# Shaping a nanobody against Vagococcus TnpV

The target is the TnpV protein from Vagococcus, or possibly one domain of it. Its binding site is mostly helical, with tryptophans set among charged and small side chains, and extends onto a loop.

Target sequence: MEHSQLSVYETFNQISSSEEATIYWGKYGRLALSCLKEQAPDVYVKLVMTNKLTPWVHETNEWLTAHRLRLLNKALDAAPLPKEASIKEIADHHIKISASLEETITMELINKIQTTSFVSP

Starting nanobody: QVQLVESGGGLVRTGGSLRLSCAASGSDANFGSMKWYRQAPGLQREWIATISPLGKTEYASSVEGRFTGSRENEETVYLYLNNLEPEDTAVYYCEVRFFLTGTDYWGQGTQVTVSS

The two are predicted to dock like this:
């Protein structure tokens, strides 16, 4: 039997394929996990090793979902449609806002992951 | 710095009601789930309720049906204590998890005393 000397990258790859199979993601949980693995793989490994990944994913999904609602309300207040707007105009407006919100949320999440000190003593 | 302030405790008779409040403050409004705990004299701290960022609630079986949690906003939650009994006498604590880091912050607690 060989004793493996695993690097952070090798441990990361083994954990990623195994632990993710057991986690319920949620819409923003999938985004958060993808962003965490890409931007801070050492933090990802630490969360798995300390049994904190699942609660982190669930909490992040719930927070981002609530945050999206706050951003949506702000965007609609800032850009109201005229009362005479057609059904098509209303739908196009919401599609445009929704796409912009998803971009904003993704960029905010990446920035927060890059600037946040995780699991600090 | 994050601060949590519980309030609304006091002395009530059996069968009475109270509303507890927990207000979180800090430089950044990144608060996740907010939870209620209590600790009776000589006992271990007991989880009693969780209120998620979306306002979803979960309760310990010991209080389900009698206590109701609600969330006013990202920083503020309430716990409505109904049909209080002497066994509900405890210090009630609020805990908040800071978004992303998962760091937990605790308040100083508010005393609830239920007289017979």
């Amino acid at each position: 039997m060989e004793h493996s000397q695993l690097s952070v990258y090798e441990t990361f790859n083994q954990i990623s394929s195994s632990e993710e199979a057991t986690i319920y993601w949620g819409k923003y949980g999938r985004l958060a996990l993808s962003c965490l693995k890409e931007q801070a793989p050492d933090v990802y490994v630490k969360l798995v090793m300390t049994n904190k990944l699942t609660p982190w994913v669930h909490e992040t999904n719930e927070w981002l979902t609530a945050h999206r609602l706050r951003l949506l309300n702000k965007a609609l207040d800032a850009a109201p449609l005229p009362k005479e707007a057609s059904i098509k105009e209303i739908a196009d407006h919401h599609i445009k806002i929704s796409a912009s919100l998803e971009e904003t949320i993704t960029m905010e999440l990446i920035n927060k992951i890059q600037t946040t000190s995780f699991v600090s003593p | 710095q994050v601060q949590l302030v519980e309030s609304g405790g006091g002395l009530v008779r059996t069968g009475g009601s109270l509303r507890l409040s927990c207000a979180a403050s800090g430089s950044d409004a990144n608060f996740g789930s907010m939870k209620w705990y209590r600790q009776a004299p000589g006992l271990q701290r007991e989880w009693i309720a969780t209120i998620s960022p979306l306002g979803k609630t979960e309760y310990a079986s010991s209080v389900e049906g009698r206590f109701t949690g609600s969330r006013e906003n990202e920083e503020t939650v309430y716990l409505y204590l109904n049909n209080l009994e002497p066994e509900d006498t405890a210090v009630y604590y609020c805990e908040v998890r800071f978004f992303l880091t998962g760091t937990d912050y605790w308040g100083q607690g508010t005393q609830v005393t239920v007289s017979s």

Residues are numbered sequentially along each chain, not by an antibody scheme, and the binder's three recognition loops are called CDR1, CDR2 and CDR3. Every structure and effect described here is computed rather than measured.

## 1. p.Phe99Met

In the binder's CDR3, Phe99 rests against target Thr60, Trp63, Leu64 and Lys112. What happens when methionine takes its place?

Predicted binding is reduced, so the starting design remains the current lead. The candidate cannot be placed reliably on the target, leaving its contacts unknown. A flexible chain may fill this surface less well than a flat ring.

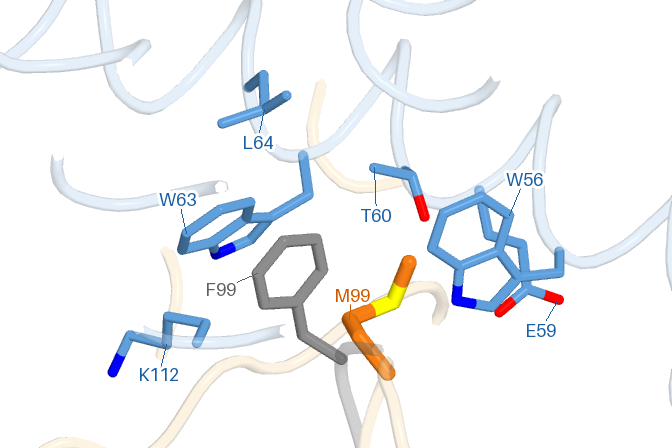
Binder p.Phe99Met near target Thr60, Trp63, Leu64 and Lys112, with the old side chain gray, the new one orange and target residues blue. Each close-up shows one of several predicted models, with close polar atoms joined by dashes; the text follows the consensus of the predictions, so the two can differ.

## 2. p.Leu100Thr

Binder Leu100 makes a backbone hydrogen bond to target Trp56 and leans on target Lys112. How does threonine fare here?

It reduces predicted binding and is dropped. No dependable bound arrangement emerges, but since threonine offers the same backbone, the loss of leucine's nonpolar reach is a plausible cause.

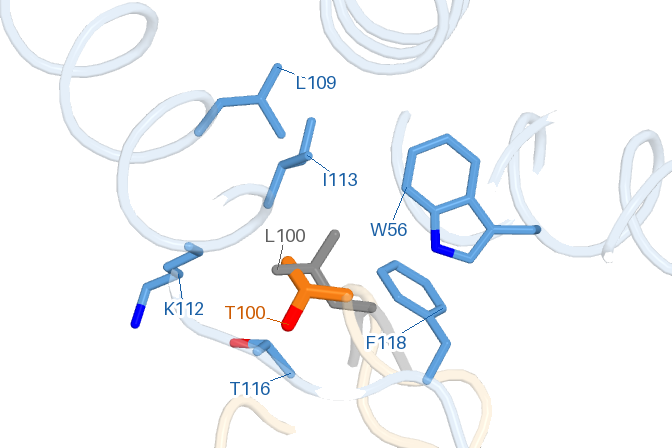
Binder p.Leu100Thr beside target Trp56 and Lys112.

## 3. p.Ser52Asn/p.Lys56Arg

Two binder CDR2 residues share target Glu62: Ser52 through a hydrogen bond and Lys56 through a salt bridge. What if they become asparagine and arginine?

Predicted binding improves, and both replacements enter the current lead. Binder Asn52 keeps the hydrogen bond and also nestles against the glutamate, while Arg56 has no lasting contact. At target Glu59, binder Arg97 gains a salt bridge and binder Ser33 loses a backbone hydrogen bond. Asparagine may fit more closely, but neither replacement can be credited alone.

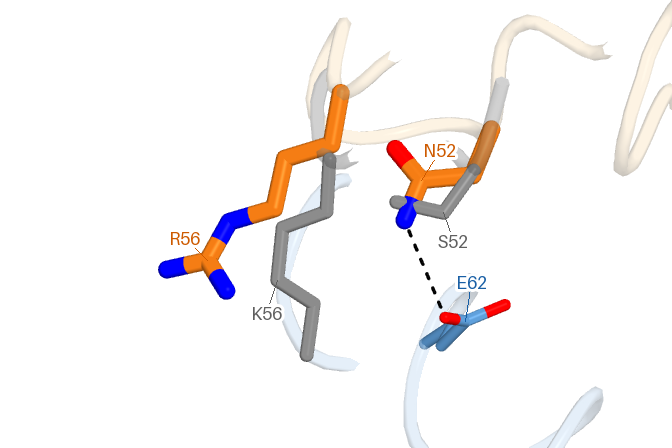
Binder p.Ser52Asn/p.Lys56Arg around target Glu62.

## 4. p.Phe99Met/p.Leu100Trp

Binder Phe99 now touches target Thr60, Trp63 and Lys112, while binder Leu100 meets target Trp56, Lys112 and Thr116. What comes of pairing methionine with tryptophan?

Predicted binding is essentially unchanged, and the current lead stays. Binder Met99 lies against target Glu59, Thr60 and Trp63, and the new tryptophan spans target Thr60, Trp63, Leu109, Lys112 and Thr116. Binder Asn30 loses its hydrogen bond to target Lys112. The broad indole ring may compensate for the missing phenylalanine.

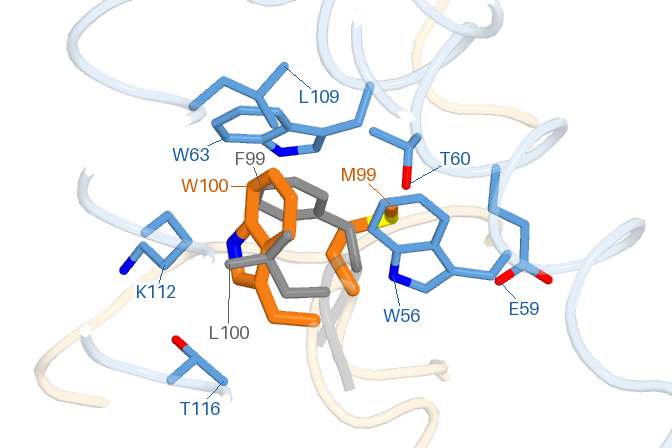
Binder p.Phe99Met/p.Leu100Trp with target Thr60, Trp63, Leu109 and Lys112.

## 5. p.Phe99Ser

Binder Phe99 still covers target Thr60, Trp63 and Lys112. What does a small, polar serine do there?

Predicted binding is greatly reduced, and phenylalanine stays. The candidate's position on the target is uncertain, though removing the ring probably strips away important nonpolar packing.

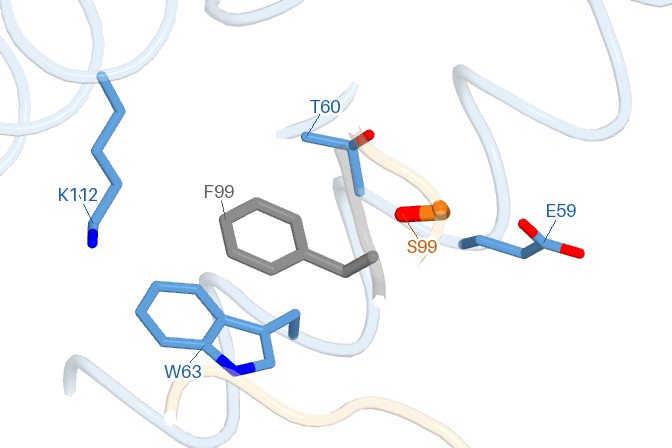
Binder p.Phe99Ser, laid onto the earlier design's pose, near target Glu59, Thr60, Trp63 and Lys112.

## 6. p.Asn30Asp

Binder Asn30, in CDR1, forms a hydrogen bond with target Lys112. Does a negative charge make a difference?

Predicted binding stays about the same, so aspartate is not adopted. It forms a salt bridge with the lysine, and binder Ser33 regains its backbone bond to target Glu59. However, binder Glu74 loses its hydrogen bond to target Trp63, and binder Arg97 its salt bridge. These changes may cancel.

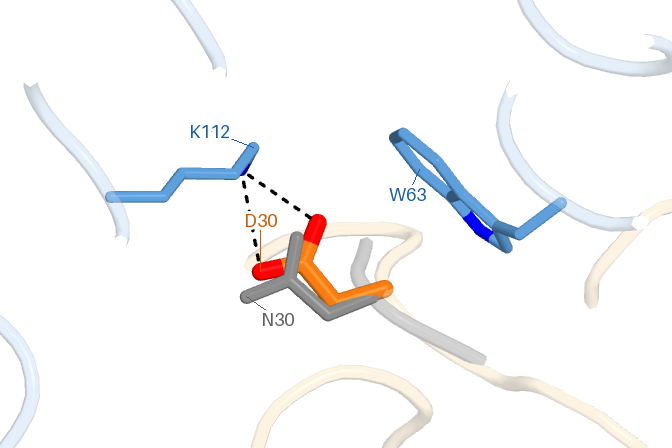
Binder p.Asn30Asp beside target Trp63 and Lys112.

## 7. p.Gly102Leu

Binder Gly102, in CDR3, has no consistent contact with the target. What follows from giving it a leucine side chain?

The replacement improves predicted binding and is carried forward. Leucine settles against target Lys52, Trp56 and Glu59. That glutamate also gains hydrogen bonds from binder Ser33 and contact with binder Phe99, while losing its salt bridge to binder Arg97. Covering unused surface around the tryptophan probably supplies the benefit.

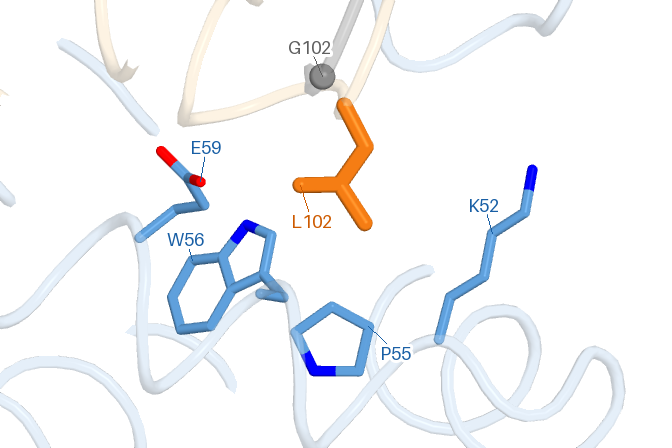
Binder p.Gly102Leu among target Lys52, Pro55, Trp56 and Glu59.

## 8. p.Phe98Asn

Binder Phe98 also sits in CDR3 without a regular partner on the target. How does asparagine compare?

Predicted binding is improved, making this the current lead. The asparagine has no steady partner either, and the only new contact is packing between binder framework residue Glu74 and target Arg70. The contacts do not clearly explain the gain.

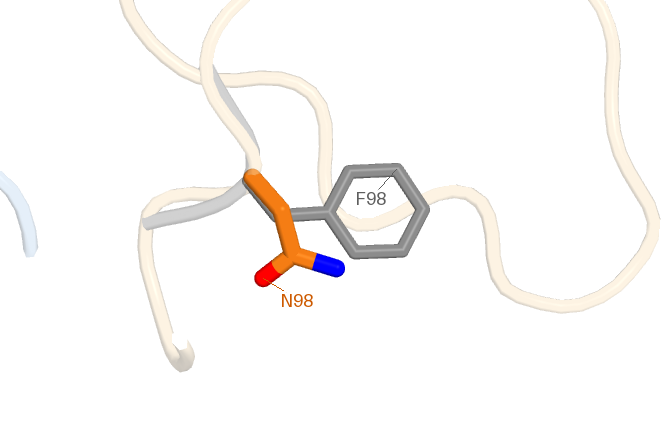
Binder p.Phe98Asn, with no target residue close enough to draw.

## 9. p.Ser33His

In CDR1, binder Ser33 makes backbone and side-chain hydrogen bonds to target Glu59. What is the effect of histidine?

It improves predicted binding and joins the current lead. Histidine only grazes the glutamate, but binder Arg97 recovers its salt bridge there. The benefit may therefore be indirect, arising from how neighboring side chains settle.

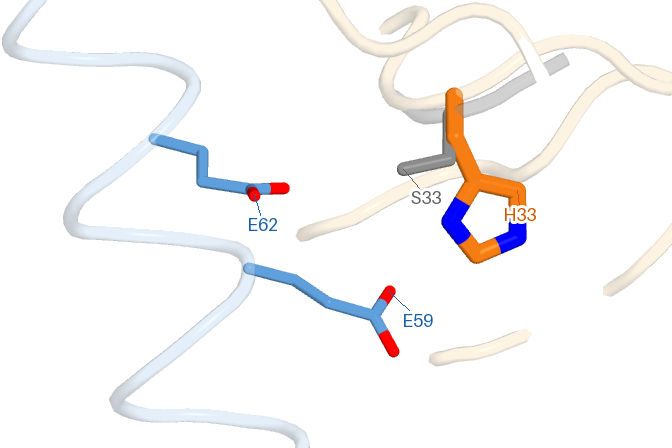
Binder p.Ser33His near target Glu59 and Glu62.

## 10. p.Asn52Arg

Binder Asn52 lies against target Glu62 and hydrogen-bonds to it. How does a positively charged arginine do?

Predicted binding is sharply reduced, so asparagine remains. Arginine does form a salt bridge with the glutamate, and binder His33 gains contacts, but binder Arg97 loses its packing against target Glu59. The long side chain may crowd a position suited to compact polar residues.

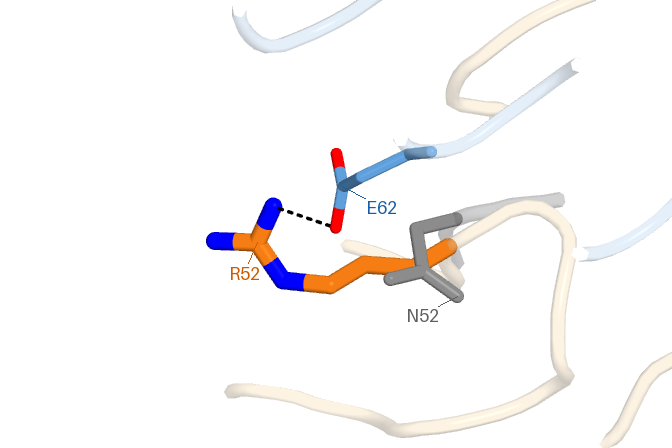
Binder p.Asn52Arg beside target Glu62.

## 11. p.Leu54Gln/p.Leu100Phe

Binder Leu54, in CDR2, covers target Thr65 and Ala66, while binder Leu100 engages target Trp56 and Lys112. What happens with glutamine and phenylalanine, respectively?

The pair greatly reduces predicted binding and is set aside. Glutamine keeps the same neighbors. Phenylalanine retains the backbone bond and touches target Trp56, Leu109, Lys112, Ile113, Thr116 and Phe118. This wider contact does not explain the loss, which cannot be assigned to either replacement alone.

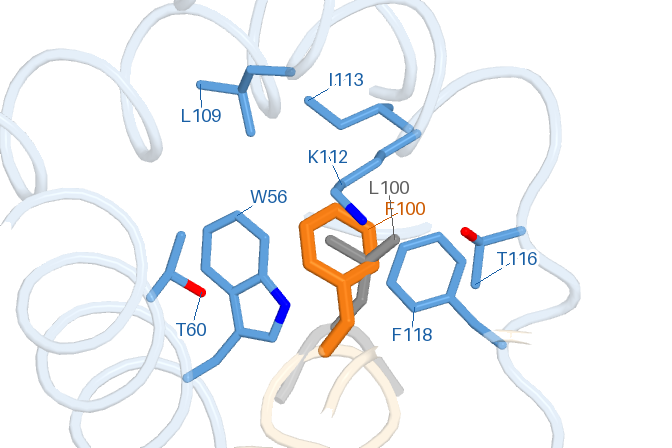
Binder p.Leu100Phe among target Trp56, Leu109, Lys112, Ile113 and Phe118.

## 12. p.Asn30Trp

Binder Asn30 offers target Lys112 a hydrogen bond. What if a large aromatic side chain stands there instead?

Predicted binding is strongly reduced, and the current lead holds. Tryptophan spreads across target Trp63, Leu64, Glu108, Leu109 and Lys112. Binder Asp28, His33 and Phe99 gain polar contacts, while binder Arg97 loses packing against target Glu59. The added bulk may disturb the surrounding fit.

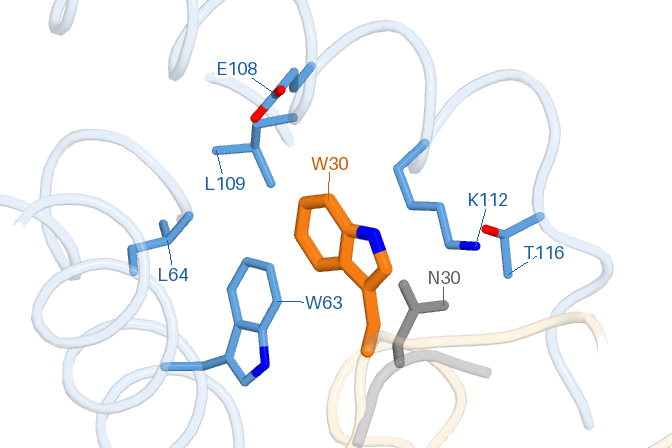
Binder p.Asn30Trp with target Trp63, Leu64, Glu108, Leu109 and Lys112.

## 13. p.Arg97Val

Binder Arg97, in CDR3, runs alongside target Glu59 and forms a salt bridge with it. Where does valine leave the design?

With reduced predicted binding, so arginine is retained. Valine scarcely reaches the glutamate. Binder His33 now touches and hydrogen-bonds to that residue, but apparently cannot make up for the lost charge pair.

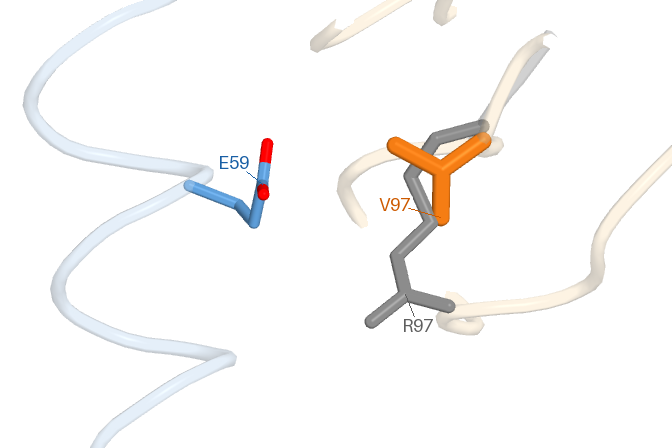
Binder p.Arg97Val near target Glu59.

## 14. p.Phe99Tyr

In the current lead, binder Phe99 contacts target Glu59, Thr60 and Trp63. Does tyrosine's extra hydroxyl matter?

It reduces predicted binding and is not kept. The ring has the same partners, while binder His33 gains contacts and binder Arg97 loses packing against target Glu59. The hydroxyl may be awkward to accommodate, since burying a polar group costs it contact with water.

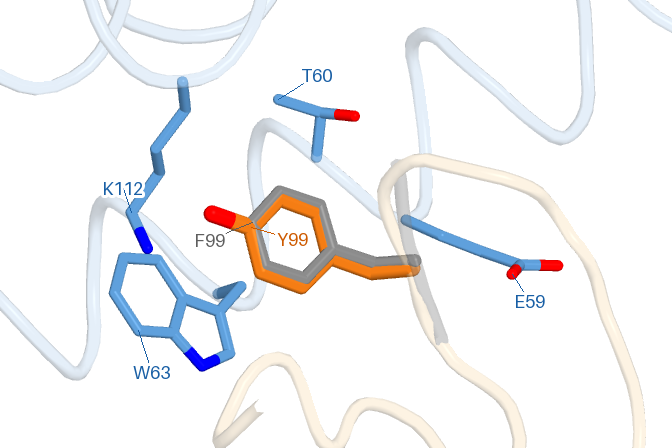
Binder p.Phe99Tyr beside target Glu59, Thr60, Trp63 and Lys112.

## 15. p.Pro53Ile

Binder Pro53, in CDR2, sits against target Glu62 and Trp63. How does branched isoleucine fare?

Predicted binding is reduced, leaving proline in place. Isoleucine keeps both contacts and adds target Ala66, but may be too bulky this close to the helix.

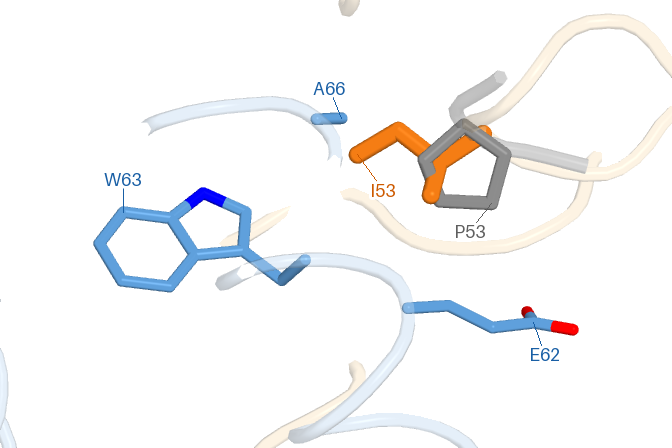
Binder p.Pro53Ile near target Glu62, Trp63 and Ala66.

## 16. p.Pro53Ala

What about alanine in place of binder Pro53, against the same target Glu62 and Trp63?

Predicted binding is practically unchanged, and the current lead keeps proline. Alanine preserves both contacts, suggesting that compactness matters more here than proline's rigid ring.

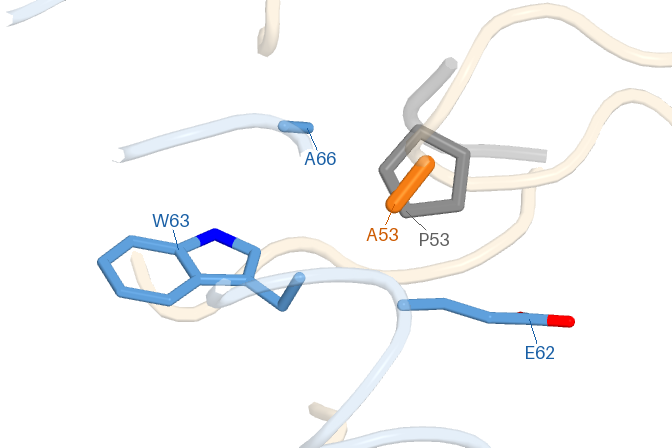
Binder p.Pro53Ala near target Glu62, Trp63 and Ala66.

## 17. p.Leu54Glu

Binder Leu54 lies over target Thr65 and Ala66. What does a charged glutamate change?

Predicted binding is about level, and leucine stays. Glutamate touches the same residues, perhaps using its carbon stem while its charge remains in water.

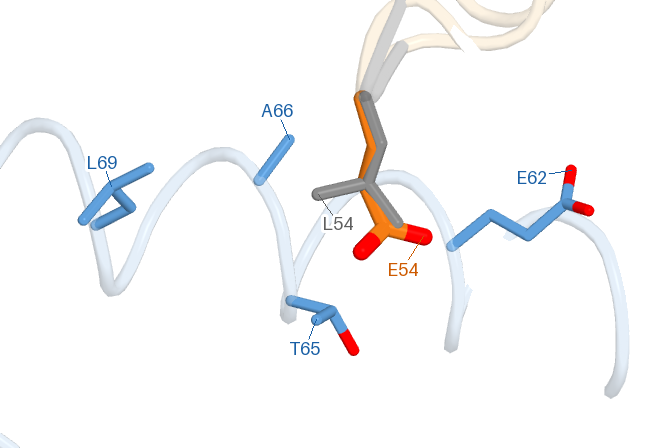
Binder p.Leu54Glu with target Glu62, Thr65, Ala66 and Leu69.

## 18. p.Pro53Tyr

Binder Pro53 still meets target Glu62 and Trp63. What happens when tyrosine occupies that spot?

A large reduction in predicted binding follows, and the candidate is dropped. Tyrosine contacts target Trp63 and Ala66. Binder His33 gains a hydrogen bond to target Glu62, but binder Asn52 loses its hold on that glutamate and binder Leu54 leaves target Thr65. The ring probably wedges CDR2 away from the helix.

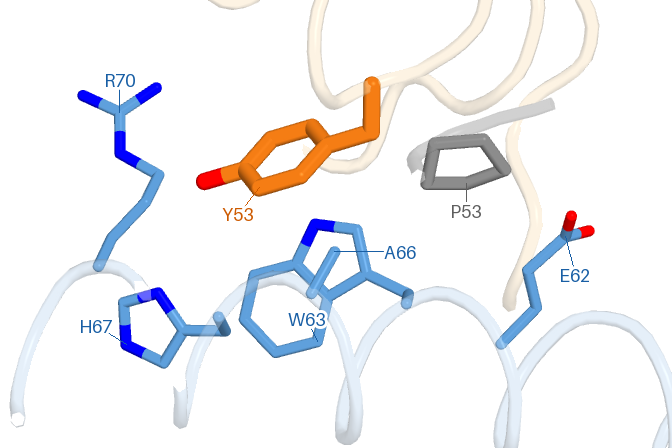
Binder p.Pro53Tyr among target Glu62, Trp63, Ala66, His67 and Arg70.

## What this target wants from a binder

The best design overall is candidate 9, carrying p.Ser33His/p.Ser52Asn/p.Lys56Arg/p.Phe98Asn/p.Gly102Leu. Its predicted binding is greatly improved over the start, and its interface is modelled with confidence.

Final sequence: QVQLVESGGGLVRTGGSLRLSCAASGSDANFGHMKWYRQAPGLQREWIATINPLGRTEYASSVEGRFTGSRENEETVYLYLNNLEPEDTAVYYCEVRNFLTLTDYWGQGTQVTVSS

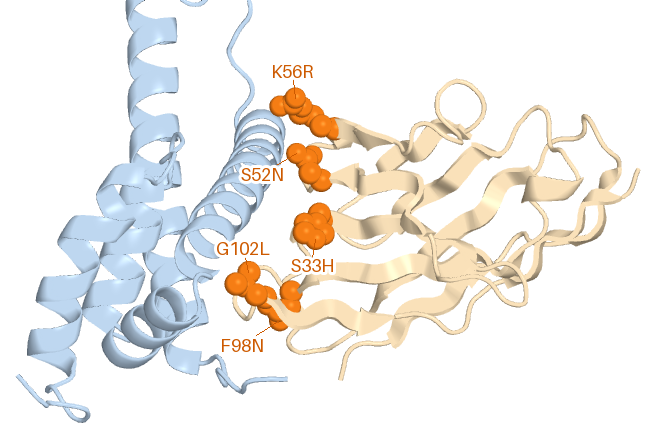
The final complex, with the target pale blue, the binder pale orange and side chains that differ from the start as orange spheres.

The predictions favor a nonpolar CDR3 patch: binder Phe99 against target Thr60 and Trp63, binder Leu100 beside target Trp56 and Lys112, and binder Leu102 over target Lys52 and Trp56. Polar partners surround it, with binder Arg97, Asn52, Asn30 and Glu74 meeting target Glu59, Glu62, Lys112 and Arg70, respectively. Binder His33 and Asn98 are also favored despite little direct contact.

On the binder, position 53 does best with compact proline or alanine, while position 54 accepts leucine or glutamate. The predictions discourage replacing Phe99 on its own, shrinking Leu100 to threonine, trading Arg97 for valine, or placing bulky side chains at 30, 52 or 53, even when they create new contacts.